Editing a minibinder against an SMI1/KNR4 family protein

The binder covers a patch of helices, strands and loops on an SMI1/KNR4 family protein from Bacilli, where acidic side chains lie among neutral polar and hydrophobic ones.

Target sequence: MNNIDSIMSKYNKQQVSKIKDFLLSEIDSDNIEETIDFVKSNNQEKMGKFQDILYDGGIYSGLFIEGNQYLISSSNRKVLIIDAVSEENGLDKELTRIECSLEDFTFLLRNIKDVLRYEEF

Starting binder, a helical design of 69 residues: MSEEEYEIAYFIIKKILRGVWSIFLQTGNLDLVFKILKELAEYYKGSEEEEIFEKELKSFLKNVKKRIQ

This is the structural model for those sequences.
């Protein structure tokens, strides 16, 4: 089975749109493997105990990679994608945060062009 | 520059650029965005932080271009 359909079936339409927005906003298709390696090397388990990514007083706390709009946190072979701009504008974390496995994250990046073209009919 | 000073400079630059990205999303006004980025480039010109800013700016502009296509 095509892994894109399998992965996206785990998410509602707003979440699929957020994943695509993240890829379009933050991922350089010329540096896919370097990005994957960077996310793996910044795993919270490798660098210490897991810490929640909290937003308070205009500041995020926790271990994360900071992009222009999104934050990426990796822990326990999972990846948390956070739309920091939307959270700073008051949207609830249920609407701004996407969790996926490290395996799914890796697949999405490696297949970014096909993922960006993916349509739920 | 010490490692601590580098990390502080990097944090500040990323926070500033996230603000510009938010302006880009809210307005869609590329002329405003580029004007702000030009002023920031002038601010960092000749500073110890210039190399960090130019690297992050290059990545930022690549992502702006990708999003408007």
């Amino acid at each position: 089975m095509n892994n894109i359909d399998s992965i996206m079936s785990k998410y509602n339409k707003q979440q699929v749109s957020k994943i695509k927005d993240f890829l379009l906003s933050e991922i350089d298709s010329d540096n896919i493997e370097e990005t994957i390696d960077f996310v793996k090397s910044n795993n919270q388990e490798k660098m210490g105990k897991f810490q929640d990514i909290l937003y308070d007083g205009g500041i995020y706390s926790g271990l994360f990679i900071e992009g222009n709009q999104y934050l990426i946190s990796s822990s326990n072979r999972k990846v948390l994608i956070i739309d920091a701009v939307s959270e700073e504008n008051g949207l609830d974390k249920e609407l701004t945060r996407i969790e996926c496995s490290l395996e799914d994250f890796t697949f999405l990046l490696r297949n970014i062009k096909d993922v960006l073209r993916y349509e739920e009919f | 520059m010490s490692e601590e000073e580098y990390e502080i400079a990097y944090f500040i630059i990323k926070k500033i650029l996230r603000g510009v990205w938010s302006i880009f999303l809210q307005t869609g006004n590329l002329d405003l965005v580029f004007k702000i980025l030009k002023e920031l480039a002038e601010y960092y010109k000749g500073s110890e932080e210039e190399e960090i800013f130019e690297k992050e700016l290059k990545s930022f502009l690549k992502n702006v271009k990708k999003r408007i296509q």

All structures and binding changes here are computed predictions, not experimental observations. Each mutant is built from and compared with the reference, meaning the best design so far. Edited positions always belong to the binder.

Mutant 1. Y10R and R18E in helix 1 accompany F60W in helix 3. The starting design cannot be placed reliably on the target, so its contacts are unknown. This mutant is predicted to bind worse. Its placement is also uncertain, leaving no contacts to explain the decline, and the start remains the reference.

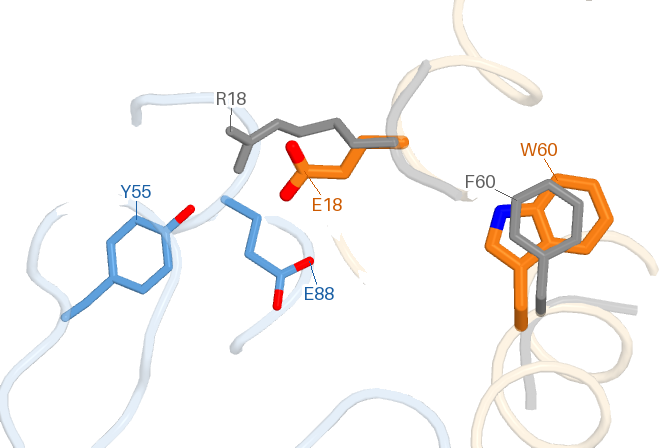
R18E and F60W near target Y55 and E88, with the old binder overlaid on the new pose, old side chains gray, new ones orange and target residues blue. These views use one predicted model apiece and draw its polar contacts as dashes; the text counts only contacts that most of the models share.

Mutant 2. F11Y, K15R and S22Y alter helix 1 residues with no known partners. Following these edits, the modelled complex shows about the same binding. The added hydroxyl at 11, different cation at 15 and larger side chain at 22 yield no settled pose, and the reference stays.

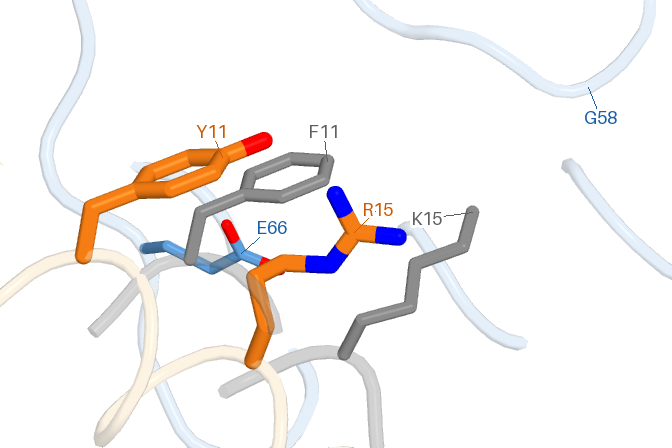
K15R and F11Y with target G58 and E66.

Mutant 3. K14S replaces a long, positive helix 1 side chain, its contacts unknown, with a short polar one. With K14S introduced, predicted affinity holds roughly steady. The pose is still unresolved, so this says little about the lysine's role in a docked binder. The edit is dropped.

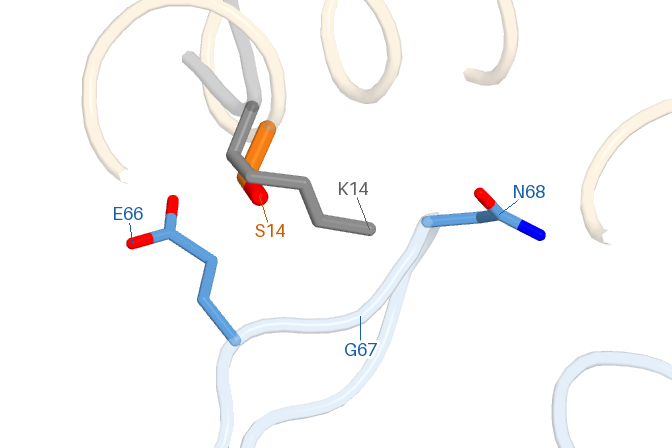
K14S beside target E66, G67 and N68.

Mutant 4. W21F shrinks an aromatic residue in helix 1, while K66N and R67Y remove positive charges from helix 3; none has assignable contacts. Status of these edits: predicted affinity diminished versus the reference. Losing cations may be unfavorable against an acidic target, but no dependable pose supports that inference.

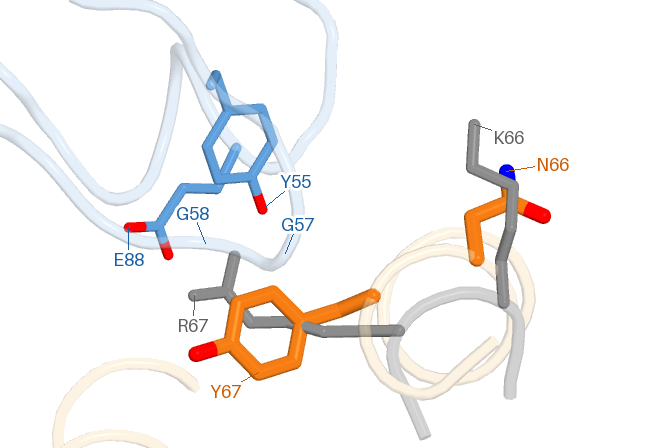
R67Y and K66N near target Y55, G57, G58 and E88, with the old binder overlaid on the new pose.

Mutant 5. F11A in helix 1 joins F60N and R67G in helix 3, replacing large side chains whose partners are unknown. The mutant shows poorer predicted binding. Its placement remains uncertain. Lost hydrophobic bulk or a helix loosened by glycine could contribute.

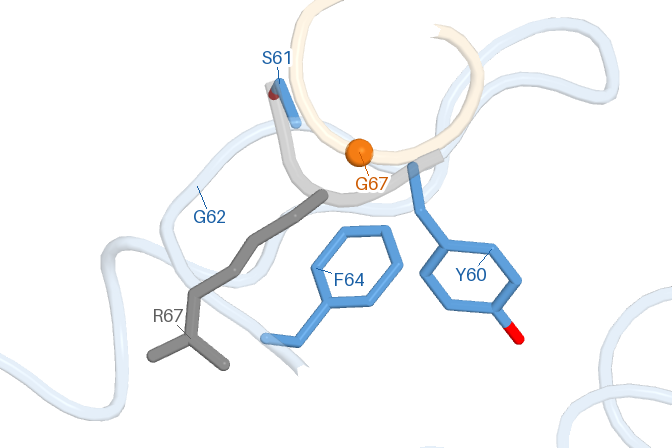
R67G near target Y60, S61, G62 and F64, with the old binder overlaid on the new pose.

Mutant 6. S2T in the N-terminal loop and R67K in helix 3 are conservative swaps of residues without defined contacts. Per the model, the pair probably boosts affinity. A credible pose emerges, with K67 forming a salt bridge to target D21 and T2 making no consistent contact. That suggests K67 matters more, though this mutant does not separate the edits. Both enter the reference.

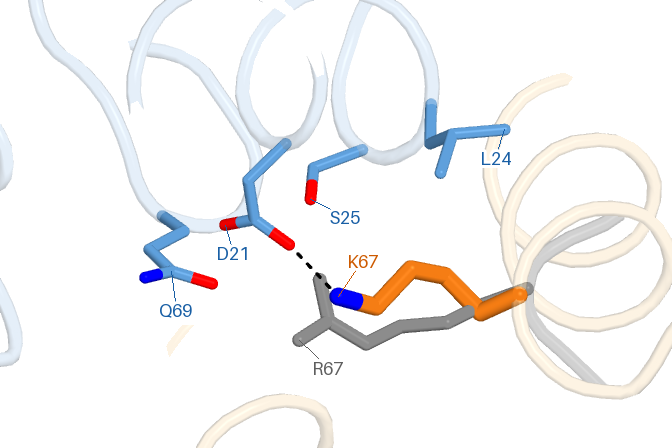
R67K with target D21, L24, S25 and Q69.

Mutant 7. K62H and N63E fall in helix 3, where K62 forms salt bridges with target D28 and D30, and N63 rests against target S25 and E26. The mutant is predicted to bind far worse and loses its defined pose. Removing a cation and adding an anion beside this acidic stretch plausibly turns attraction into repulsion. Neither edit is kept.

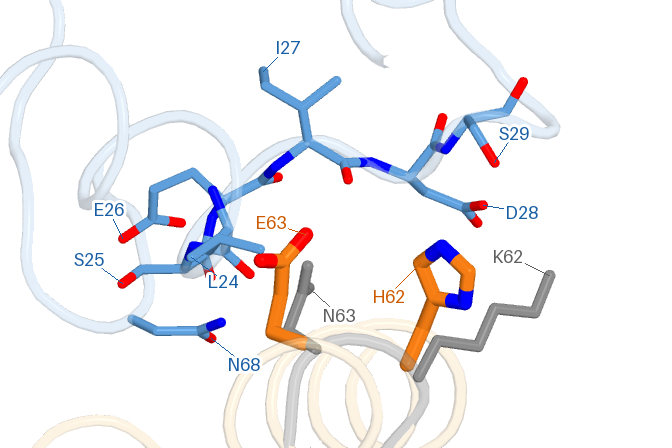
N63E and K62H, overlaid on the earlier pose, near target S25, E26, D28 and N68.

Mutant 8. F11Y, K15R and W21M change helix 1. F11 grazes target E66, K15 forms a salt bridge with it, and W21 lies against target S25, N68 and Q69, hydrogen-bonding to the last. Following the edits, the modelled complex shows greatly improved binding. Y11 still only brushes E66, R15 hydrogen-bonds to the target's G58 backbone, and M21 meets target V85. Elsewhere, binder K14, R18 and Q26 gain contacts with target N68, A84 and N89, respectively, while binder R18, N63 and K66 lose theirs with N68, E26 and L23. Flexible methionine may let the helix settle differently than bulky tryptophan does. F11Y and K15R also appear in the neutral mutant 2, but the background differs, so W21M is not isolated. All three carry forward.

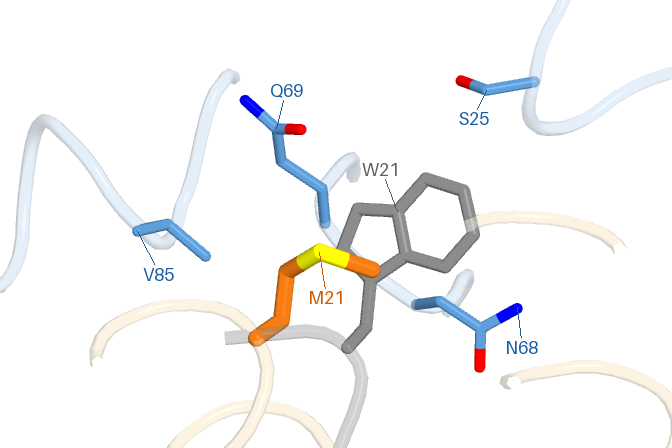
W21M with target S25, N68, Q69 and V85.

Mutant 9. N63S shortens a helix 3 residue that touches target S25 and N68 and hydrogen-bonds to the S25 backbone. With N63S introduced, predicted affinity rises. Serine keeps those contacts and adds a hydrogen bond to N68, although binder K66 loses its bond to the target's L24 backbone. The small hydroxyl seems to fit this polar spot better than the amide, and the mutant becomes the reference.

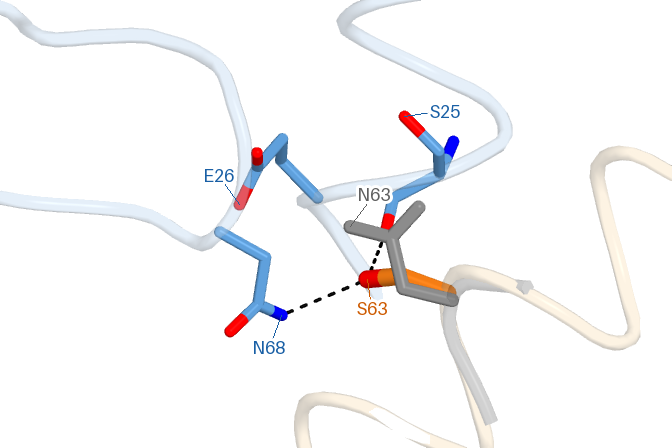
N63S with target S25, E26 and N68.

Mutant 10. R18N in helix 1 comes with K66G in helix 3. R18 forms salt bridges with target E66 and E88 and lies along A84 and V85; K66 leans on target L24. Status of the pair: predicted affinity sharply diminished versus the reference. No reliable pose remains. Asparagine lacks arginine's reach and charge, and glycine offers no side chain for packing, so either could be responsible.

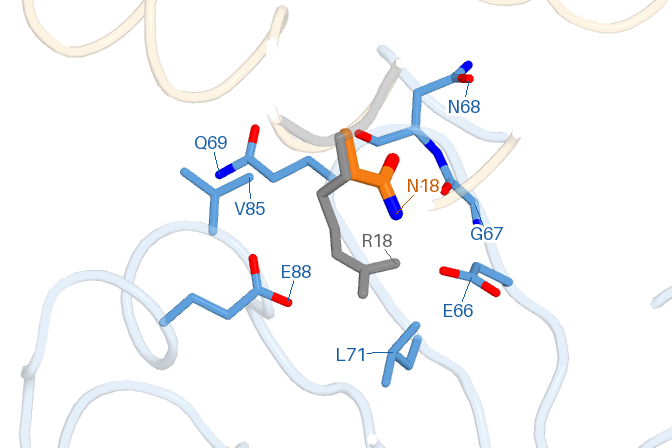
R18N, overlaid on the earlier pose, near target E66, Q69, V85 and E88.

Mutant 11. Y11K, R15E and R18V all sit in helix 1. Y11 lightly contacts target I59, Y60 and E66; R15 engages the target's G58 backbone and E88; R18 bridges E66 and E88. The mutant shows much poorer predicted binding and cannot be placed with confidence. Reversing one charge and removing another beside these glutamates is a likely cause, though the edits are not separated.

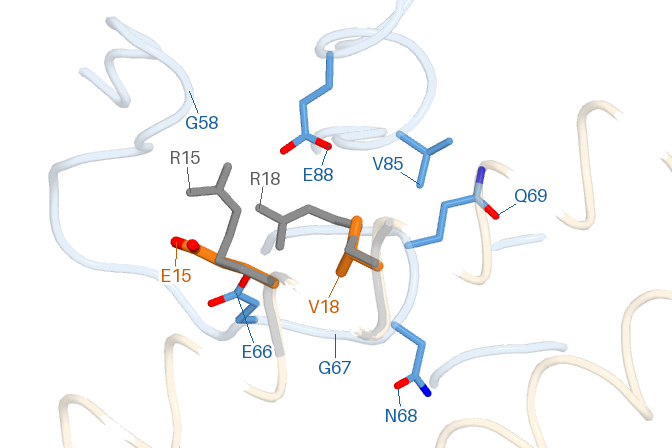
R18V and R15E, overlaid on the earlier pose, near target G58, E66, V85 and E88.

Mutant 12. R15N is paired with K67R. R15 bonds to target G58 and E88, while K67 pairs with target D21, touches S25 and hydrogen-bonds to Q69. Per the model, the edits probably lower affinity by a large margin. N15 gives up the arginine's bonds and only skims target E66. R67 retains D21 and Q69 and hydrogen-bonds to S25, but binder S63 loses its S25 packing and its hydrogen bond to target N68. Both helices may therefore suffer.

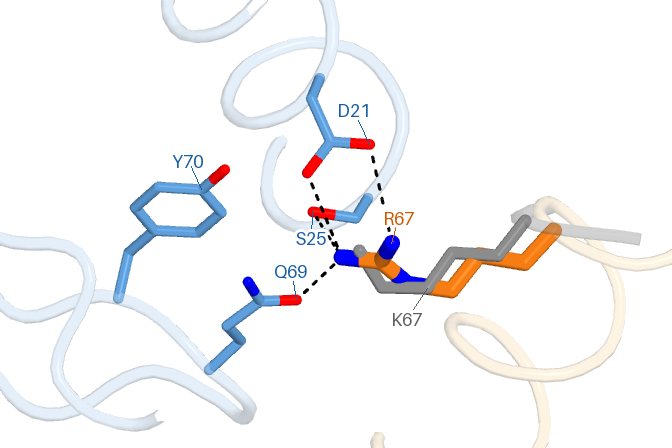
K67R with target D21, S25, Q69 and Y70.

Mutant 13. R18L alone replaces the arginine that spans target E66 and E88 and contacts A84 and V85. The mutant is predicted to bind far worse, with no trustworthy pose. Leucine suits a helix and offers hydrophobic surface, so the missing ingredient is probably a long, positively charged side chain. The asparagine and valine mutants fit that reading.

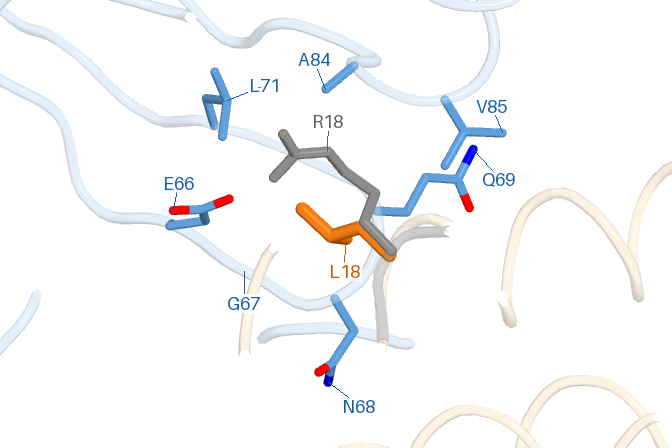
R18L, overlaid on the earlier pose, near target E66, Q69, A84 and V85.

Mutant 14. K67R alone replaces the lysine contacting target D21, S25 and Q69. Following K67R, the modelled complex shows impaired binding. Arginine keeps the D21 salt bridge and hydrogen-bonds to S25 and Q69, and binder K66 gains a bond to the target's I27 backbone. Yet binder S63 again loses its S25 packing and N68 hydrogen bond, suggesting that the larger cation disturbs the fit one helical turn away. The steeper drop in mutant 12 implies an additional cost from R15N. The reference stands.

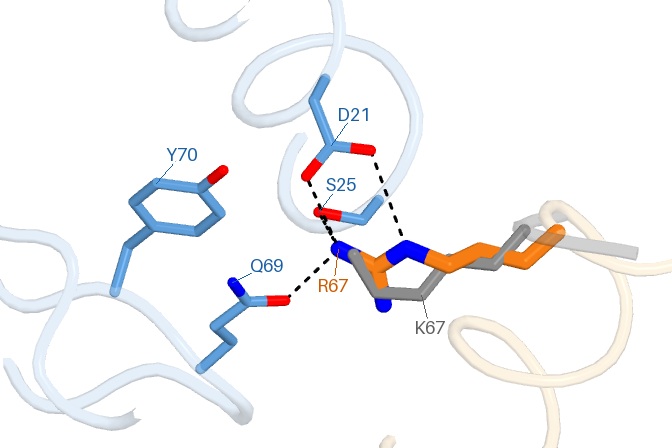
K67R beside target D21, S25, Q69 and Y70.

Mutant 15. S59A, K66V and K67Q change helix 3, where S59 hydrogen-bonds to target N68, K66 contacts target L24, and K67 pairs with target D21. With these introduced, predicted affinity falls steeply. A59 hardly reaches N68, V66 rests on target L24 and S25, and Q67 bonds to target Q69 without the salt bridge. Binder R18 and F60 gain packing, while binder S22 loses its bond to target N89 and S63 its S25 packing. The new packing apparently cannot replace the lost polar interactions.

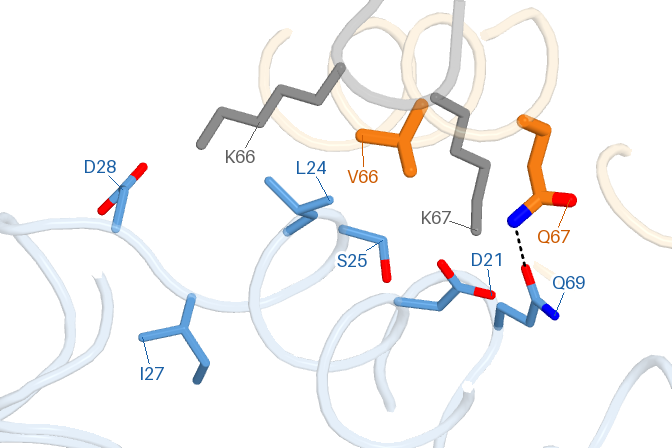
K66V and K67Q with target D21, L24, S25 and Q69.

Mutant 16. R15K and S22G alter helix 1, where R15 engages target G58 and E88 and S22 hydrogen-bonds to target N89. Status of the pair: predicted affinity improved over the reference. K15 keeps the backbone hydrogen bond and salt bridge, while G22 only grazes target V85 and N89. Binder Y10 now meets target E66, and Y11 lies against target F64 and hydrogen-bonds to the Y60 backbone. The smaller side chains may let the helix seat more closely, though neither edit can be credited alone. Both are kept.

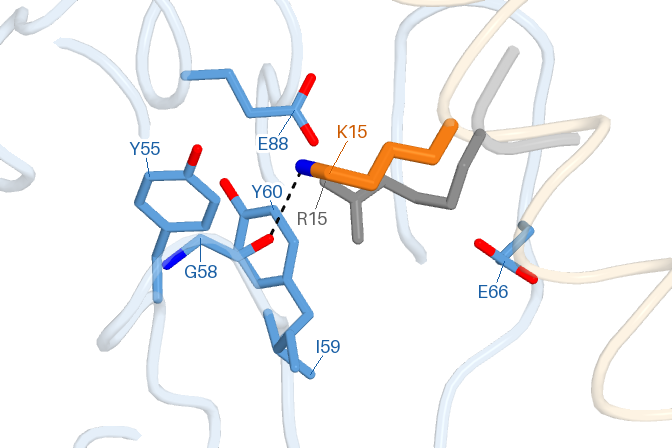
R15K with target Y55, G58, I59, Y60, E66 and E88.

Mutant 16 is the best design overall, with a confidently modelled interface and far better predicted binding than the start. It carries S2T, F11Y, W21M, S22G, N63S and R67K, with position 15 back at lysine.

Final sequence: MTEEEYEIAYYIIKKILRGVMGIFLQTGNLDLVFKILKELAEYYKGSEEEEIFEKELKSFLKSVKKKIQ

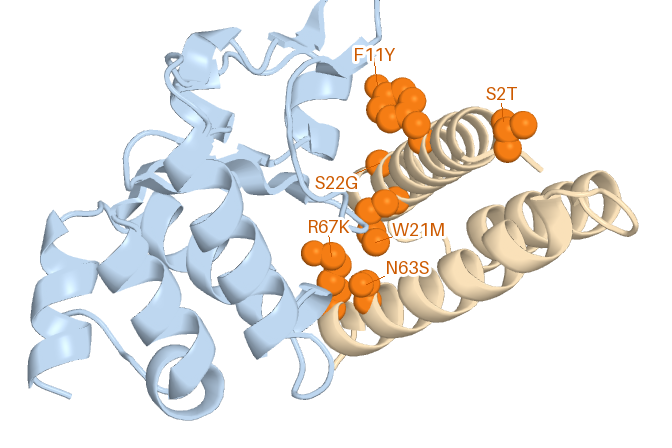
The whole final complex, with the target pale blue, the binder pale orange and side chains that differ from the start as orange spheres.

The predictions favor a binder that presents positive charges to the target's acidic residues from helices 1 and 3. On helix 1, the clearest preference is R18, which reaches target E66 and E88 while lying along A84 and V85. Position 15 suits lysine or arginine, facing target G58 and E88. Around these, Y10, Y11 and K14 cover target E66 and its neighbors, M21 meets target V85, and position 22 accepts glycine, though their individual benefits are unproven.

On helix 3, the predictions favor lysine over arginine at 67, opposite target D21, and serine over asparagine at 63, between target S25 and N68. Combined edits also support keeping S59 for target N68, K62 for D28 and K66 for L24. They argue against uncharged residues at 15, 18 or 67, acidic residues facing the target's carboxylates, and trading polar bonds for extra packing.